Engineer: The target is a histidine kinase, possibly just one domain: MMKVGDAMVKDIVTVDYRTPIREVCRIMGEKRIGSVLITREGKPYGIFTERDLVSKVLLEGNLDDEVGKYTSSPLITVSPDYSLREAAKIMADMKIKRLVVIENDEVIGIFTASDLAKAIAKAPLDF

The starting design is an antibody Fv, numbered sequentially along each chain: VH: EVQLVESGGGLIQPGGSLRLSCAASGLTFDNYLMSWVRQAPGKGLEWVSVLISDEGNSYAGSVKGRFTISRDNSKNTLYLQMNSLRAEDTAVYYCARFDFITRRAVWGQGTTVTVSS VL: DIQMTQSPSSLSASVGDRVTITCRASQSISGWLNWYQQKPGKAPKLLIYAASKLESGVPSRFSGSGSGTDFTLTISSLQPEDFATYYCQQTYNFLSWTFGPGTKVDIK

Backbone model:
């Protein structure tokens, strides 16, 4: 039975909450990713996405602002042994597309609605 | 340190309404979930409601449709609007804060609601 | 909803006794279980989180163990201030957190 830990993305890109948005955009562009995890004092703080850039920063801010000012919070977390069904329910009920995967108080992955769709496409009878 | 202080409890007749408040210092902390938990006299703890975000909340079946959880961001205050109160709603109501990462809880002192003719 | 049960519902014990309280979930909750102590007229106090992690300021005589569906709170040597009611709470489904019915620990 597939779990969140089996389907999550393990290669997490993180930046500090004081990182200028300009540098965050460079990282996202170079790595071809739609979001980054934001930390504060080494701890998970929030997520910054392309949607935040378009809907908040480009309308009302500037690229020299600290990324922490525009992050989505609170983080919604699960552990790797959650079922895909339970993860899907959480995302639907909370109207979110991403879950942060935590083990031993550390971020070990991100699980998205896209990851769920890919997992279902590969093994629909196991869902 | 985080402190939670509930208020707004009292004596009310069946069918009446009350609004509970929970004033919280440090509500700007990320990765927290705010909740109401109640305890009827001589009984155990019962989850009532949770506020996840402005877009998401959840309710126990026994209160759904009658109670509304909300938050005023400018005042760092959590509310529970209780309508159509019944005798079985008599309880001490606690405000609780849960850390999404560690899932540790901090509790207020509670406020008492008595629903009686 | 995930149903939580506790055993025993009550017990009597003497100072210095080893006390064991169990909690069972109706489905696997991994290790997402909290233990609380509650004295009359007071709010619950967190003792153990994530099944086995001791909350800061809680005496080391308290310990928690278990994973999946079966969990245990142990008090290695009961003290006078430990006479209280103890509750478990699953924190796995944070959209519908549920508590066990409680275990009352009384002085023998």

How does it sit?

Analyst: VH F100 and I101 lie against target L75, I76, P44 and I102, while VH R103 hydrogen-bonds to target T77 and Y82. VL W32 and Y92 flank target Y82, VL F94 and L95 cover target M94, and VL K53 pairs with target D105. All structures and effects here come from computed models, not measurements.

Engineer: The first candidate has VH N31→G and VL Y92→N. N31 grazes target Y45 and S73 to L75; Y92 contacts target Y82 and E86. Would binding differ from the starting template?

Analyst: Yes, it is predicted to weaken. G31 gains a backbone hydrogen bond to target S73. N92 keeps Y82 but loses both packing and a hydrogen bond with E86, a plausible cost, though the edits are not separated.

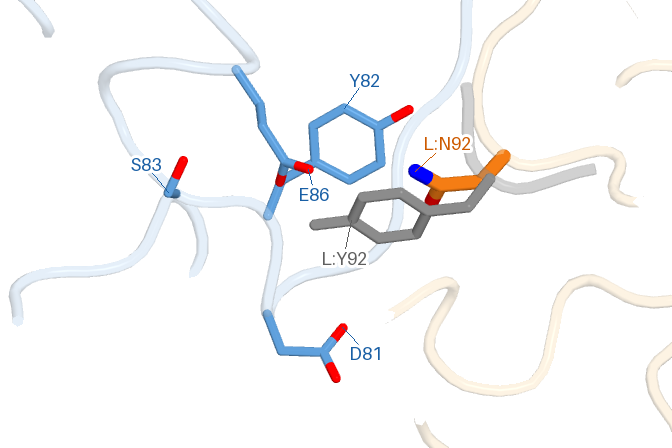
VL Y92→N near target Y82 and E86, with the old side chain gray, the new orange and target residues blue. Dashes in these pictures mark polar contacts in a single prediction; a bond that most other predictions lack is treated as absent in the text.

Engineer: Next come VH S53→N, VL S30→G and VL Y92→F. S53 has no stable contact, S30 hydrogen-bonds to target D81, and Y92 to target E86. True or false: binding changes very little.

Analyst: False; predicted binding deteriorates. N53 and G30 make no lasting contact, and F92 keeps the packing but lacks the hydroxyl. Losing two hydrogen bonds to acidic residues may be responsible.

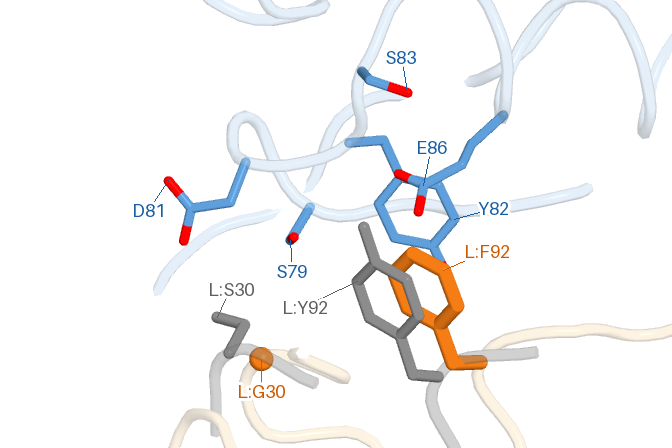
VL Y92→F and S30→G near target D81, Y82 and E86.

Engineer: Take VL K53→L with VL Y92→N. K53 forms a salt bridge with target D105, and Y92 lies against target Y82 and E86. Better, worse or tie?

Analyst: Far worse in the prediction, with no reliable pose from which to read contacts. Leucine cannot form that salt bridge, so the pair may loosen two separate anchors.

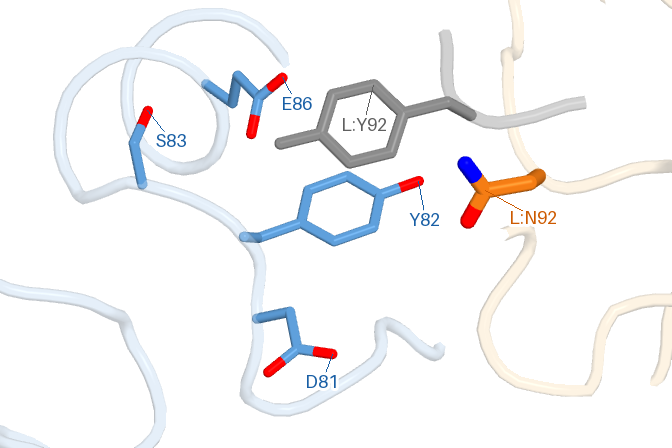
VL Y92→N with target D81, Y82 and E86.

Engineer: Consider VH S53→N, VH F100→W and VL F94→H. S53 is free, F100 contacts target L75 to T77, and F94 covers target I76, I90 and M94. Is this a downgrade?

Analyst: No, a predicted upgrade, and all three enter the template. W100 spreads over target P44 to G46, P74, L75 and T77. H94 keeps I76 and M94, N53 brushes P74, and VL L95 reaches target K89. The broader ring may help, but this candidate cannot apportion credit.

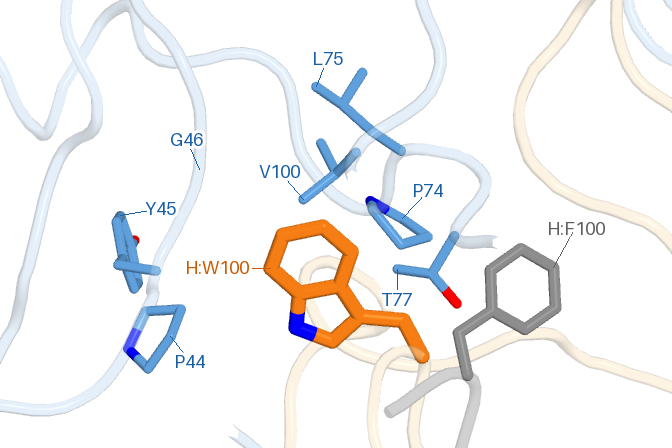
VH F100→W among target P44, Y45, P74, L75 and T77.

Engineer: VH Y32→M and VH G56→A alter residues that skim target P74 and M94, respectively. Would binding differ?

Analyst: No, essentially not, in the model. Both replacements remain peripheral, which probably explains it, although some packing elsewhere slips. The template stays.

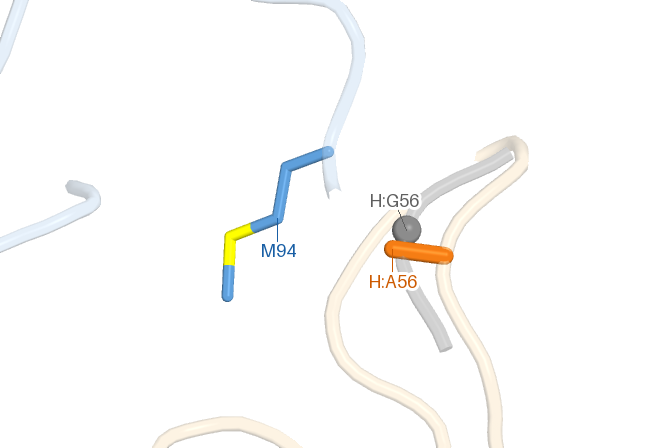
VH G56→A beside target M94.

Engineer: Now VH I101→L and VL S30→G. I101 rests on target P44, I102 and D105, and S30 bonds to target D81. True or false: little changes.

Analyst: False; computed binding deteriorates. L101 keeps the same partners, but G30 loses D81 and VH W100 leaves target Y45. Both candidates with G30 so far fall behind, suggesting a polar side chain is useful there, though neither isolates it.

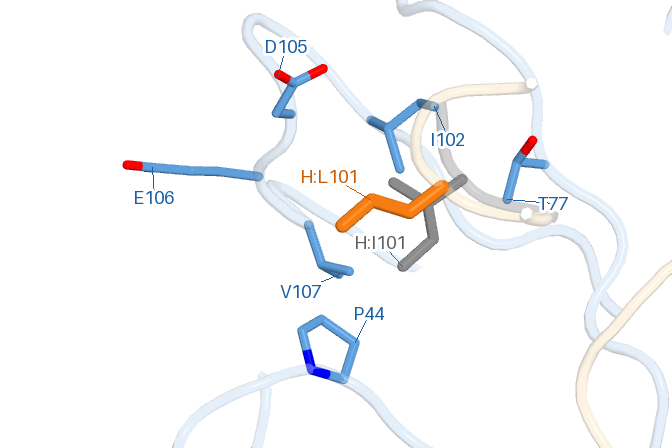
VH I101→L near target P44, I102 and D105.

Engineer: VL H94→F alone restores the original residue, where histidine sits on target I76 and M94. Better, worse or tie?

Analyst: Worse, as modelled. Phenylalanine touches the same pair, while VL L95 loses target K89. Histidine is thus preferred in this template, though the contacts hardly explain why.

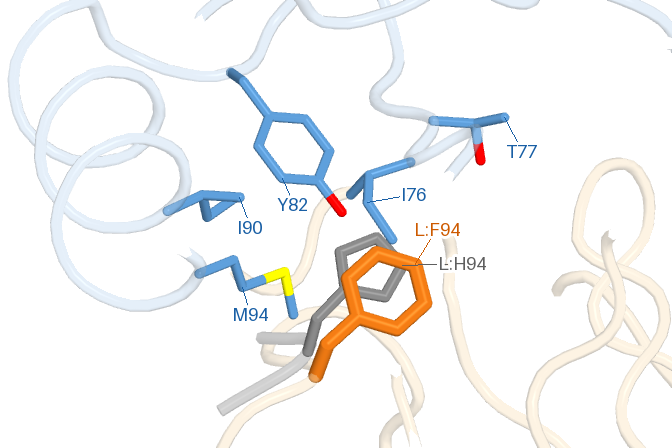
VL H94→F near target I76 and M94.

Engineer: VL N93→Q changes a residue with no persistent target contact. Should that count as a downgrade?

Analyst: No, a lateral move in the prediction, so N93 stays. Q93 only grazes target E86, and VL H94 trades target I76 for I90 amid other packing losses. The extra length seems to offer little.

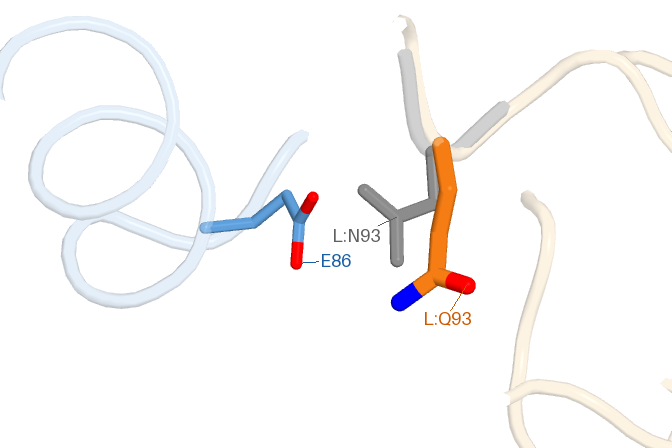
VL N93→Q beside target E86.

Engineer: VH T102→H replaces a threonine resting against target D105. Would binding differ?

Analyst: Yes, it is expected to weaken. H102 adds a hydrogen bond to D105, but VH I101 loses target I102 and D105, and VH W100 loses target Y45. The bulkier ring probably displaces its neighbours, costing more than the bond provides.

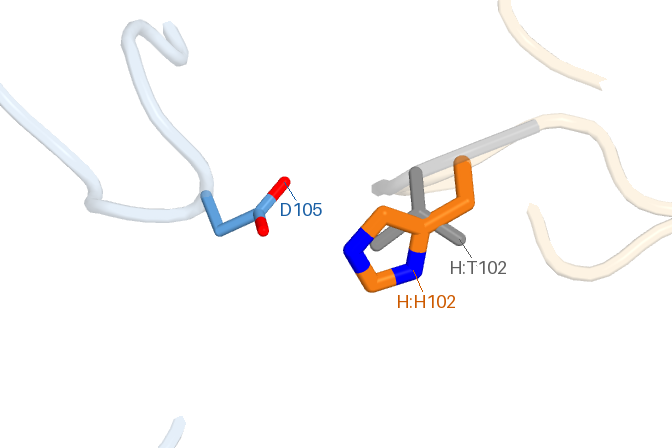
VH T102→H beside target D105.

Engineer: Next are VH D30→F and VL S30→D. VH D30 lightly meets target Y45 and S73; VL S30 bonds to target D81. True or false: binding changes very little.

Analyst: False; predicted binding deteriorates sharply, and no dependable pose emerges. Aspartate on VL could be repelled by target D81 and E86, and phenylalanine on VH could crowd its site. Either or both may matter.

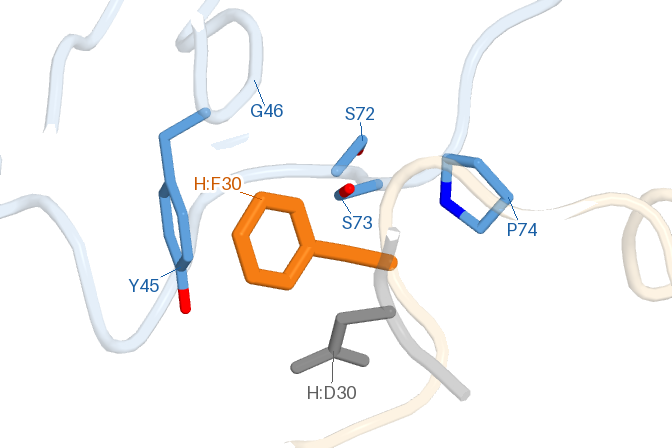
VH D30→F, laid onto the template's pose, near target Y45, S73 and P74.

Engineer: Take VL Y92→R and VL H94→N. Y92 contacts target Y82 and E86, and H94 target I76 and M94. Better, worse or tie?

Analyst: A predicted tie, leaving the template unchanged. R92 keeps Y82 and forms salt bridges with target D81 and E86. N94 keeps I76 and bonds to the target T77 backbone but loses M94. New polar contacts may offset lost packing.

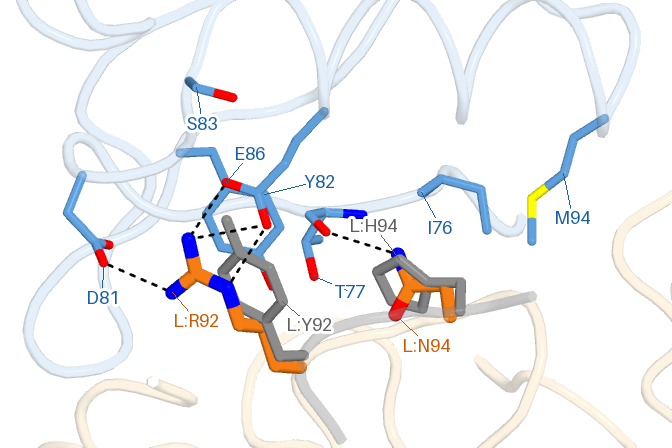
VL Y92→R and H94→N near target I76, T77, D81, Y82, E86 and M94.

Engineer: Then VH G56→N with VL S30→K. G56 skims target M94, and S30 bonds to target D81. Is this a downgrade?

Analyst: No, a computed upgrade, and both join the template. K30 lies along target D81 and Y82 and forms a salt bridge with E86, while N56 stays marginal. VL W32 and Y49 gain hydrogen bonds to target Y82 and D105, respectively, though VL Y92 loses its backbone bond to Y82. Lysine complementing the acidic patch is the likelier cause, but it is not tested alone.

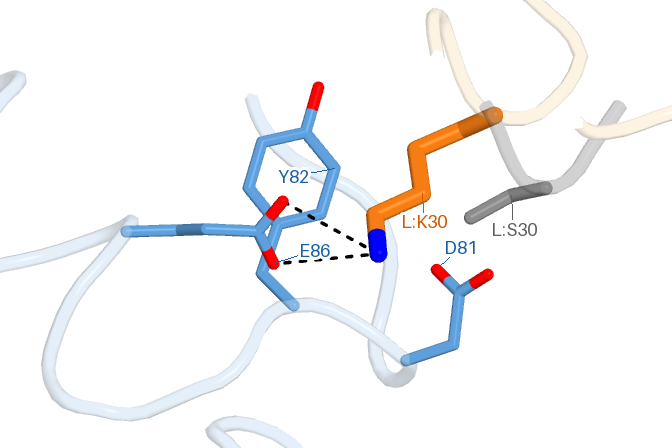
VL S30→K near target D81, Y82 and E86.

Engineer: Consider VH F98→L, VH W100→F and VL W97→L. Only W100 holds the target steadily, at P44, Y45, L75, T77 and V100. Would binding differ?

Analyst: No, essentially not, by prediction, so the template stands. Neither leucine engages the target. F100 packs against P44, P74 and L75 and keeps the backbone bond to T77. A smaller aromatic apparently suffices in this combination, which cautions against crediting tryptophan for the earlier gain.

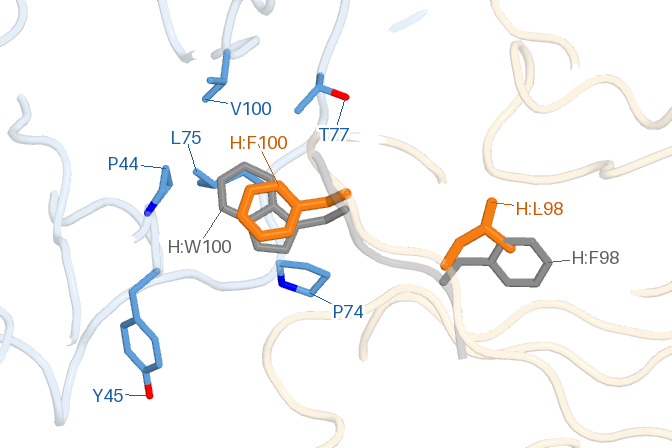
VH W100→F and F98→L with target P44, Y45, P74, L75 and T77.

Engineer: VH N31→G comes alone, where asparagine now lies against target Y45 and hydrogen-bonds to S73. True or false: little changes.

Analyst: False; predicted binding improves, and G31 enters the template. Glycine itself makes only glancing contact, but VH D30 gains a salt bridge with target R40 and VH N53 bonds to the target P74 backbone, while VH W100 loses its bond to T77. Removing the side chain may let the loops settle differently. That points to VL Y92→N in the first candidate's decline, although the template has since changed.

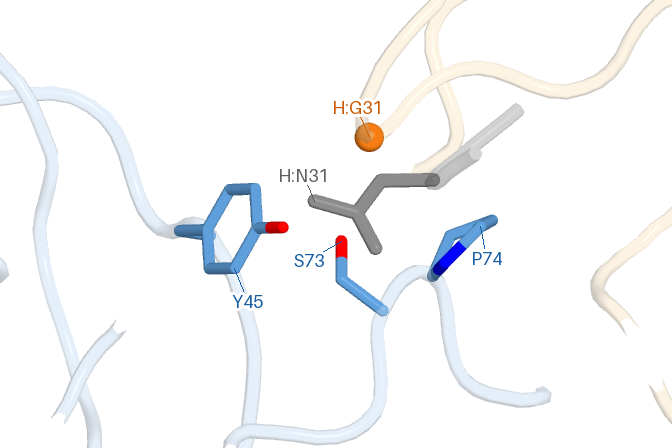
VH N31→G near target Y45, S73 and P74.

Engineer: Which design is best overall?

Analyst: That last candidate, predicted to bind far better than the start, with a confidently modelled interface. It carries VH N31→G, S53→N, G56→N and F100→W, plus VL S30→K and F94→H: VH: EVQLVESGGGLIQPGGSLRLSCAASGLTFDGYLMSWVRQAPGKGLEWVSVLINDENNSYAGSVKGRFTISRDNSKNTLYLQMNSLRAEDTAVYYCARFDWITRRAVWGQGTTVTVSS VL: DIQMTQSPSSLSASVGDRVTITCRASQSIKGWLNWYQQKPGKAPKLLIYAASKLESGVPSRFSGSGSGTDFTLTISSLQPEDFATYYCQQTYNHLSWTFGPGTKVDIK

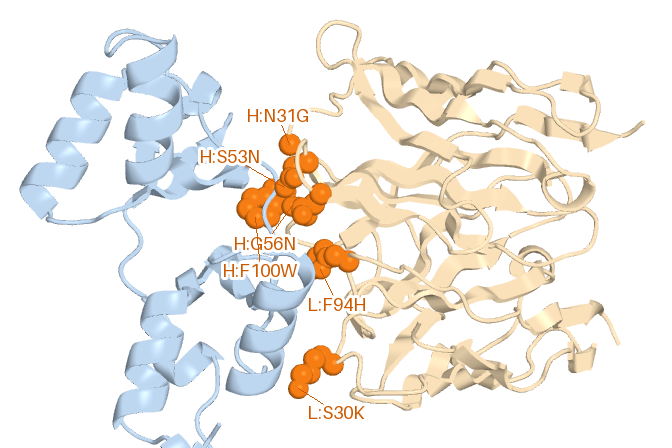
The final complex, target pale blue and binder pale orange, with side chains that differ from the start as orange spheres.

Engineer: What does this target want from a binder?

Analyst: The predictions favor an aromatic at VH 100 against target P44, P74 and L75, with VH I101 beside it, compact T102, and R103 bonding to target T77. Glycine suits VH 31, where its neighbour D30 can reach target R40.

The target's acidic residues appear to want positive or hydrogen-bonding partners: VL K30 near D81 and E86, VL K53 at D105, and at VL 92 a side chain that bonds to E86, such as tyrosine or perhaps arginine. VL W32 holds target Y82, and histidine outperforms phenylalanine at VL 94, over target I76 and M94.

The models argue against histidine at VH 102 and, less directly because those edits come in combinations, against glycine or aspartate at VL 30, asparagine or phenylalanine at VL 92, leucine at VL 53 and phenylalanine at VH 30.